The target is the Rieske Fe-S protein from Bradyrhizobium.

Target sequence: MLVFSEGDKEGKPITAADLPAGGPPVHAWPKDPKTSVVRSASRLNEILIIKLDPAELDEKTAARAVDGIIAYSAICSHAGCPVTAWVKSDVGDKEVFKCMCHNSEYDPRAGAQVVFGPAPRRLAALPVALADGSLSVAGNFIGKVGGAQPG

Starting minibinder sequence: DLRAYMRGEISAREFRRSMRRFARRHYRRYMRAFEDPGEEESEEEEEEEREMLANSFENLARLLIRLARRGEYRRAERRYREFMRDFLRYVQ

A model of the two together, with the target as the first chain:
């Protein structure tokens, strides 16, 4: 189960209706369905969730999407800052995820690949599923979560 | 490289190419900072990461070219220095 990590709905389950088409993304924690424990003790568990037009997604991303909903680690692969911004790319025409610490930009349409900035890896993808409109985790992260150790 | 482009000593295409080569040349020394001990990657994964880094540097070059064409030379130099500082901090 995925729950809001912040805002007025913090801790509440995320539904498909909560996700605006075309962004912005929401920030989430995974919640263990058996124990009801929200896995917020480590920032490495924080997740970005966005709803996009499936026609904009590349083939691999579309294969993971559920009604255009896709999820990624929210932790920048450079220095481990949270990825917090949804802004027009410095180098393109569309909005992208942007980490404001060092300006790395990630395109969620293409598996959160790096399109600008020093980040060395895409954001790890998180498989998701819908059950009765509620969004849940469907598997482990695909790829490495986190950045370099602090200096 | 940026100054060579702004002085007309190299073309925009040559500048973009030089930035890609710089990224690919430094890839292994850079990636050491982000690898766990004992982590293994296939040659395909390494090439994908190396190409992604090269593309990011080429996109920096595109931004800098755009700023320079608009006469924003100080801004172009600042963006270049900031990017390179953040990158080179981790190059071993």
């Amino acid at each position: 189960m995925l729950v809001f990590s912040e805002g007025d709905k913090e801790g509440k389950p995320i539904t498909a209706a909560d996700l605006p088409a075309g962004g912005p993304p929401v920030h989430a924690w995974p919640k263990d369905p058996k124990t009801s424990v929200v896995r917020s003790a480590s920032r490495l568990n924080e997740i970005l969730i966005i709803k996009l037009d499936p026609a904009e997604l590349d083939e691999k991303t579309a294969a993971r999407a559920v009604d255009g909903i896709i999820a990624y680690s929210a932790i920048c692969s450079h220095a481990g800052c949270p990825v917090t911004a949804w802004v027009k790319s410095d180098v393109g025409d569309k909005e992208v995820f942007k980490c404001m610490c060092h300006n790395s930009e990630y395109d969620p349409r293409a598996g959160a690949q790096v399109v600008f900035g020093p980040a060395p890896r895409r954001l790890a993808a998180l498989p998701v599923a819908l059950a009765d409109g509620s969004l849940s985790v469907a598997g482990n992260f695909i790829g490495k979560v986190g950045g370099a150790q602090p200096g | 490289d940026l100054r060579a482009y702004m002085r007309g000593e190299i073309s925009a295409r040559e500048f973009r190419r030089s930035m890609r080569r710089f990224a690919r040349r430094h890839y292994r020394r850079y990636m050491r900072a982000f690898e766990d001990p004992g982590e293994e990657e296939s040659e395909e994964e390494e090439e994908e990461e190396r190409e992604m880094l090269a593309n990011s540097f080429e996109n920096l070059a595109r931004l800098l070219i755009r700023l320079a064409r608009r006469g924003e030379y100080r801004r172009a130099e600042r963006r270049y220095r900031e990017f390179m500082r953040d990158f080179l901090r981790y190059v071993q």

All structures and binding effects here are computed estimates that only experiments could confirm.

The binder is first altered by phenylalanine in place of Leu63 and alanine in place of Asp86. Its predicted grip on the target is thereby tightened. Leu63, in the third helix, touches only the target's Phe116, whereas the larger ring also reaches the target's Asp90. Ala86, in the fourth helix, preserves the aspartate's backbone hydrogen bond to the target's His78 and its packing on His102 and Pro118. Either mutation could be responsible, and both pass into the parent, the best design so far.

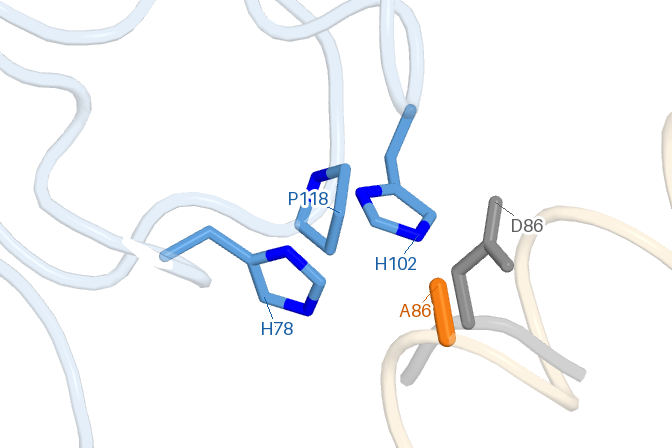
Alanine in place of Asp86 beside the target's His78, His102 and Pro118, with the old side chain gray, the new one orange and the target blue. Throughout, dashed lines are the polar contacts of just the one model drawn; the discussion ignores those that don't recur across predictions.

The modeled complex suggests that glutamine in place of Leu60, versus the parent, tightens binding. Both side chains rest on the target's Phe116 from the third helix, and the binder's Arg79 loses its salt bridge to the target's Asp90. These contacts do not explain the gain. Gln60 is carried forward.

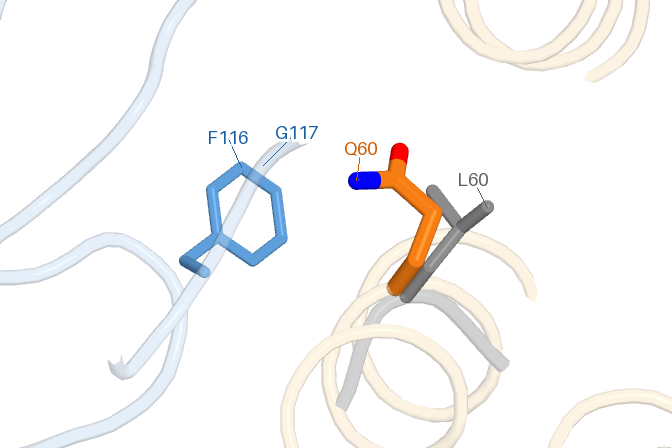
Glutamine in place of Leu60, near the target's Phe116 and Gly117.

With tyrosine in place of Phe34, aspartate in place of Ser56 and threonine in place of Arg89, the computed affinity is far lower than the parent's. Tyr34, in the second helix, retains the ring's packing and adds a hydrogen bond to the backbone of the target's His78. Asp56 preserves the serine's bonds to the target's backbone at Phe116 and Gly117, and Thr89 gives up only a glancing contact. The cost may come from burying a charge at position 56, or from the contacts that the binder's Met31 and Glu49 lose with the target's Arg121.

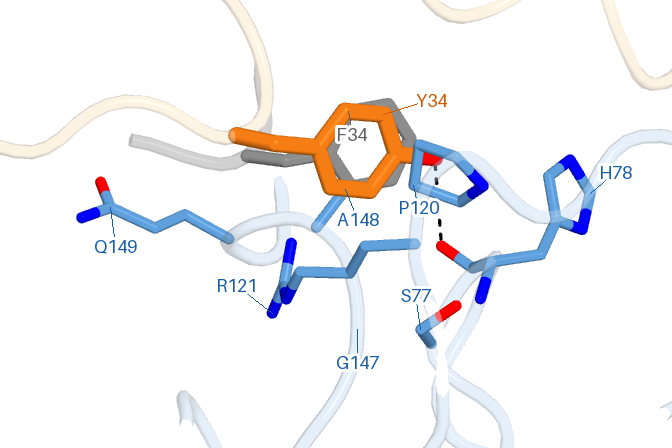
Tyrosine in place of Phe34, among target residues including His78, Pro120 and Ala148.

Relative to the parent, arginine in place of both Glu35 and Gln60, with leucine in place of Phe63, is predicted to strongly disfavor complex formation. Arg35 brings a positive loop residue close to the target's Arg121, where repulsion is likely. Arg60 still lies on the target's Phe116, as does Leu63, but the leucine falls short of the target's Asp90. The parent stays.

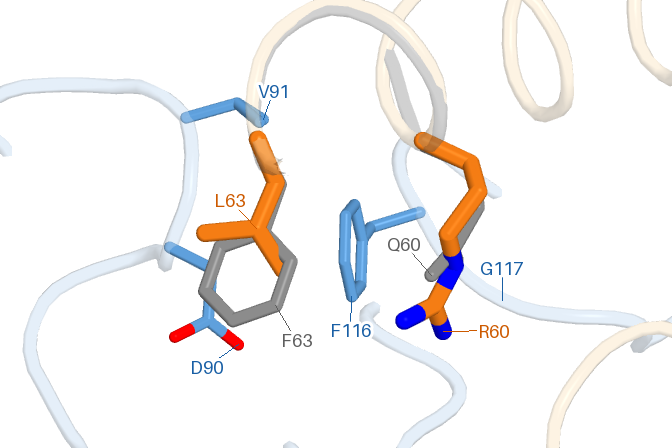
Leucine in place of Phe63 and arginine in place of Gln60, near the target's Asp90, Val91 and Phe116.

The next variant has phenylalanine in place of Met31, glutamate in place of Gln60 and lysine in place of Tyr90, and it is predicted to bind far more loosely than the parent. It has no reliable modeled position on the target, so only the old contacts are informative. Met31 fits against the target's Pro120 and Arg121, Gln60 against Phe116, and Tyr90 against His78 and Ala148. A rigid ring at the first site or a charge at either of the others could spoil that packing.

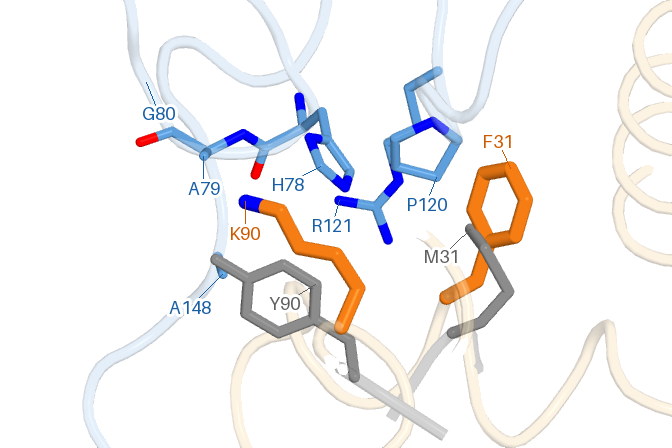
Lysine in place of Tyr90 and phenylalanine in place of Met31, laid onto the parent's pose near the target's His78, Ala148, Pro120 and Arg121.

Glycine in place of Ser42, glutamate in place of Gln60 and aspartate in place of Ala86 together produce much looser predicted binding than the parent's. Again the complex cannot be modeled with confidence. Ser42 is a loop residue with no lasting target contact, and Asp86 restores a starting residue. Glu60, shared with the previous variant, is the natural suspect, perhaps because a negative charge is poorly accommodated against the target's Phe116.

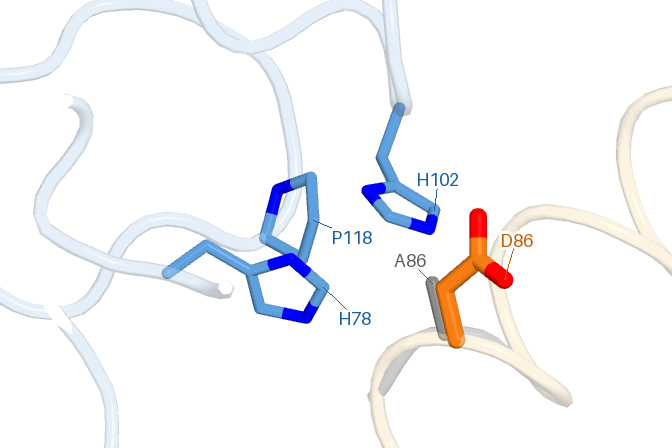
Aspartate in place of Ala86, laid onto the parent's pose beside the target's His78, His102 and Pro118.

The binder next receives leucine in place of Glu35, glutamate in place of Asp36 and arginine in place of Tyr73. Its modeled grip is thereby tightened. Position 35 only grazes the target's Arg121 and Gln149, before and after. Glu36 gives up the aspartate's salt bridge to the target's Lys144 and hydrogen bond to Gln149, while position 73 stays clear of the interface. Nothing in these contacts accounts for the improvement, and all three mutations join the parent.

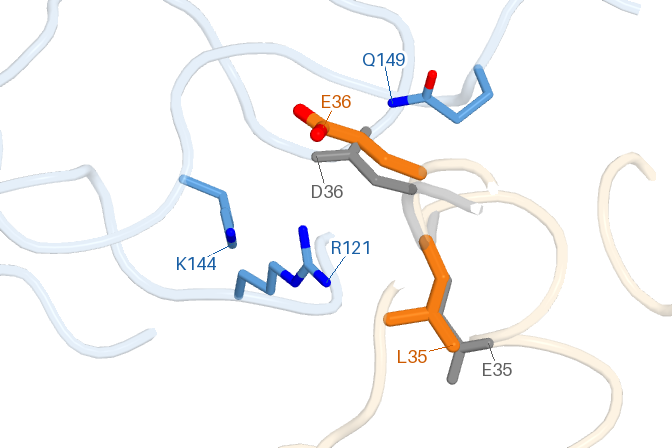
Glutamate in place of Asp36 and leucine in place of Glu35, near the target's Arg121, Lys144 and Gln149.

Modeling suggests that asparagine in place of Arg66 leaves binding about the same as the parent's. The long arginine reaches from the third helix to hydrogen-bond with the backbone of the target's Asp90, while asparagine makes no stable contact. That bond appears dispensable, though the parent keeps Arg66.

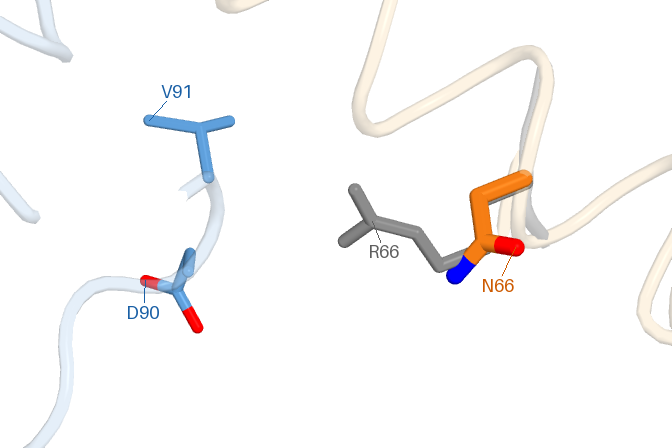
Asparagine in place of Arg66, near the target's Asp90 and Val91.

With asparagine in place of Glu36, the computed affinity roughly matches the parent's. Where glutamate brushes the target's Gln149, asparagine hydrogen-bonds to it and packs on the target's Lys144. However, the binder's Glu39 loses its salt bridge to that lysine, so the changes may cancel. The mutation is not retained.

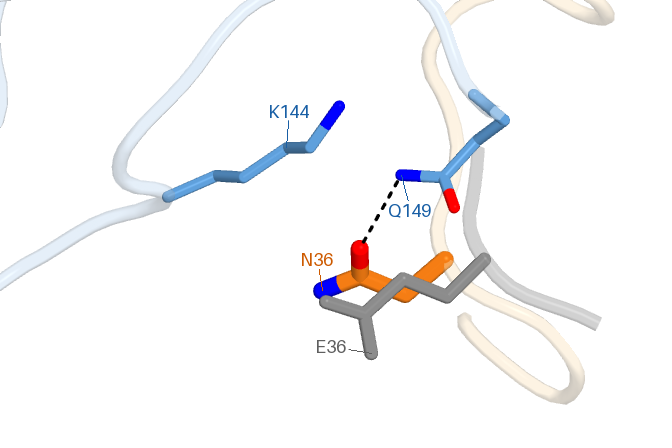
Asparagine in place of Glu36, beside the target's Lys144 and Gln149.

Relative to the parent, lysine in place of Arg89 is expected to leave complex formation essentially unaffected. The arginine skims the target's Ala79 and His102, so little is probably lost when the equally charged lysine stays out of contact. Arg89 remains.

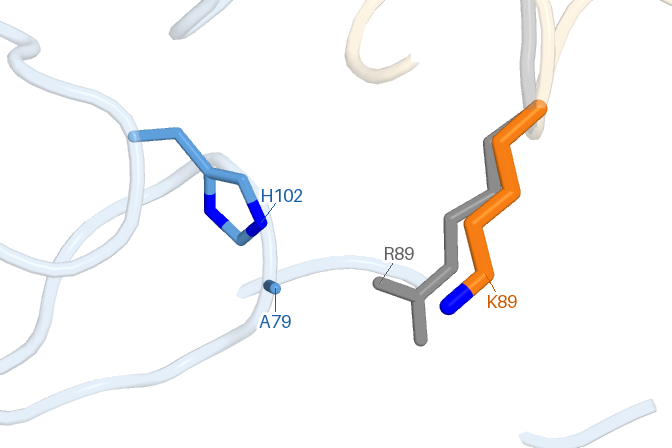
Lysine in place of Arg89, near the target's Ala79 and His102.

Lysine in place of Ser56 is evaluated with leucine in place of Phe83, and the result is a far looser predicted binder than the parent. The small serine sits against the target's Phe116 and hydrogen-bonds to the backbone there and at Gly117. Lysine reaches instead to the target's Val114 and Ala119. Leu83, in the fourth helix, touches the target's Pro118 but loses the ring's contact with Gly117. The binder's Tyr30, Met31 and Glu39 also shed contacts, suggesting a wider disturbance, and the variant is dropped.

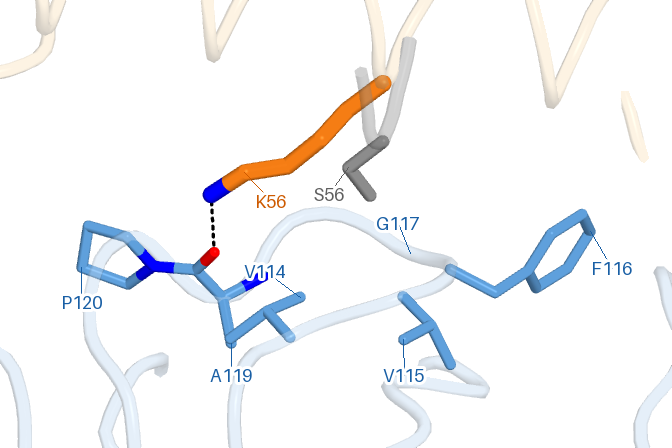
Lysine in place of Ser56, beside the target's Val114, Phe116, Gly117 and Ala119.

Serine in place of Asn59, with leucine in place of both Phe63 and Phe83, gives much looser modeled binding than the parent's. Asn59 packs on the target's Val91 and hydrogen-bonds to the backbone of Val115, and the shorter serine does neither. Leu63 leaves the target's Asp90 and Phe116 for Val91, although Leu83 here touches both Gly117 and Pro118. Shrinking three interface side chains at once plausibly leaves a poorer fit, and none is adopted.

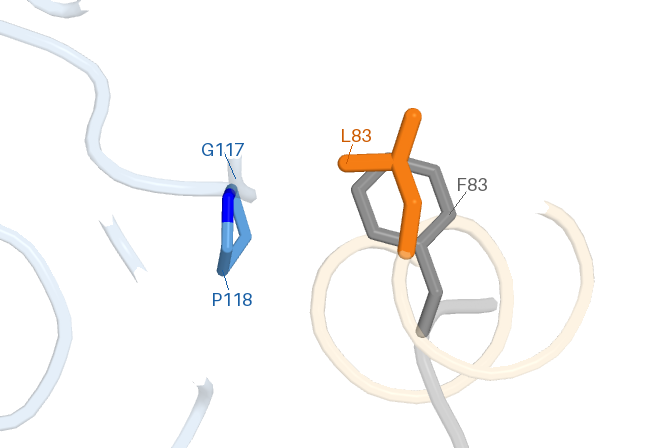
Leucine in place of Phe83, against the target's Gly117 and Pro118.

The binder is then altered by leucine in place of both Phe34 and Phe83, and aspartate in place of Glu41. Its predicted grip is thereby greatly loosened. Phe34 spans the target's His78, Pro120, Gly147 and Ala148, whereas leucine covers only Pro120 and Ala148. Asp41 gains a salt bridge to the target's Arg121, but the binder's Glu39 loses its bridges to Arg121 and Lys144. Leu83 keeps its neighbors, yet it recurs in three weakened variants, which casts suspicion on it without isolating its effect. The parent stands.

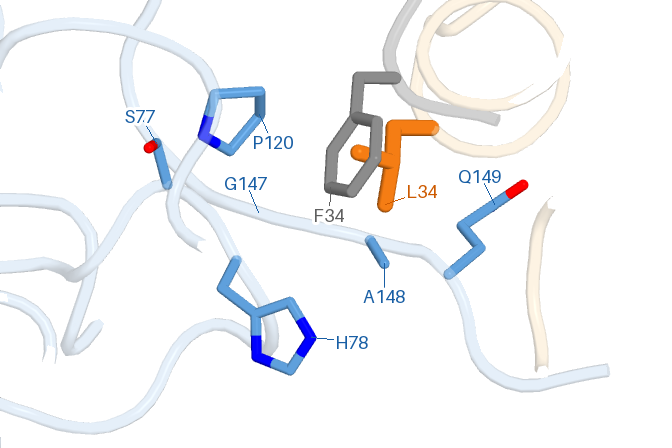
Leucine in place of Phe34, among target residues including His78, Pro120, Gly147 and Ala148.

The modeled complex suggests that glutamate in place of Tyr30, with aspartate in place of Glu39, loosens binding sharply versus the parent. Tyr30, in the second helix, lies on the target's Pro120 and hydrogen-bonds to the backbone of Pro118, while Glu39 pairs with the target's Arg121 and Lys144. Neither replacement holds a contact, and the binder shifts on the target. Both original residues, which are kept, may help set its position.

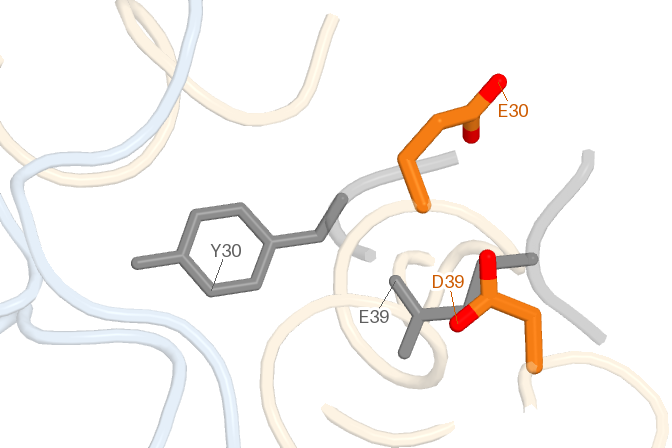
Glutamate in place of Tyr30 and aspartate in place of Glu39, with the parent laid onto the new pose and no target residue near enough to draw.

With aspartate in place of Ala86 as the sole mutation, predicted affinity is about the same as the parent's. Packing on the target's Pro118 is lost, but the contact with His102 and the backbone bond to His78 persist. This tolerance hints that Phe63 drives the first variant's gain, and that Asp86 is not the main problem when combined with Gly42 and Glu60. Ala86 stays.

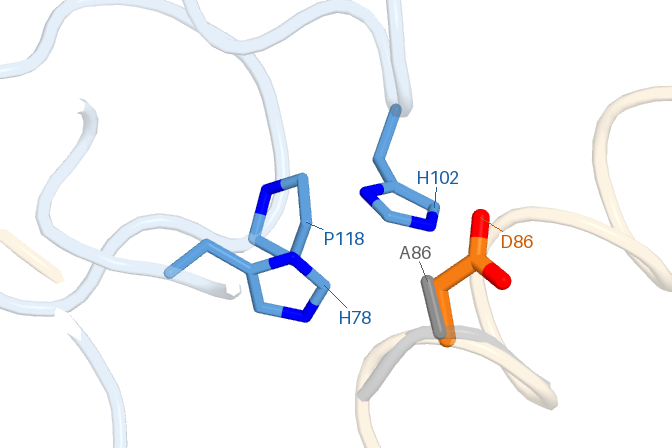
Aspartate in place of Ala86, beside the target's His78, His102 and Pro118.

Relative to the parent, phenylalanine in place of Leu35, with asparagine in place of Glu36, is predicted to leave complex formation little changed. Faint contacts give way to ring packing on the target's Arg121 and a hydrogen bond to Gln149. The binder's Glu39 again loses the target's Lys144, possibly offsetting them, and neither mutation is kept.

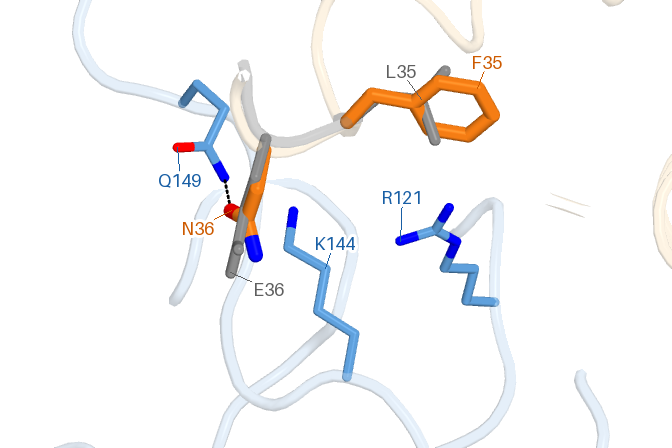
Phenylalanine in place of Leu35 and asparagine in place of Glu36, near the target's Arg121, Lys144 and Gln149.

The best design carries Leu35, Glu36, Gln60, Phe63, Arg73 and Ala86. Its interface is modeled with confidence, and it is predicted to bind far better than the starting design.

Final sequence: DLRAYMRGEISAREFRRSMRRFARRHYRRYMRAFLEPGEEESEEEEEEEREMLANSFENQARFLIRLARRGERRRAERRYREFMRAFLRYVQ

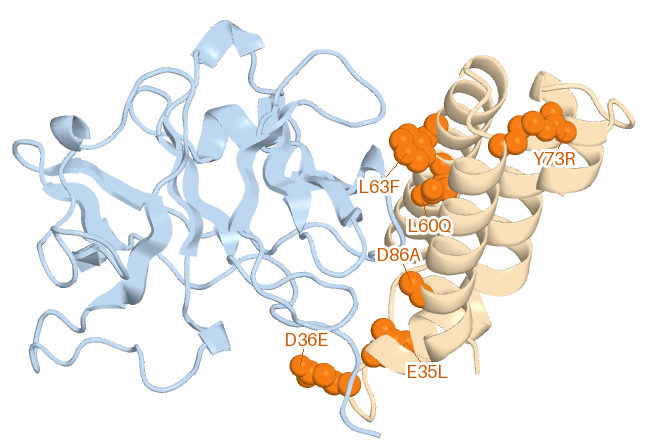
The final complex, with the target pale blue, the binder pale orange and the side chains that differ from the start as orange spheres.

The predictions favor a binder that covers the target's stretch from Val114 to Arg121 with rings and neutral hydrogen-bonding groups. Aromatic residues at binder positions 30, 34, 63, 83 and 90 lie on this stretch or the nearby His78 and Ala148, with Met31 alongside. Small Ser56 and the amide of Asn59 bond to the target's backbone, glutamine is preferred to leucine at position 60, and Glu39 reaches the target's Arg121 and Lys144. Binder positions 35, 36, 66, 86 and 89 allow some variation. The predictions argue against shrinking the rings, shortening Asn59 or Glu39, placing charges at 56 or 60, and bringing a positive residue close to the target's Arg121, although each of these warnings rests on mutations tested in combination.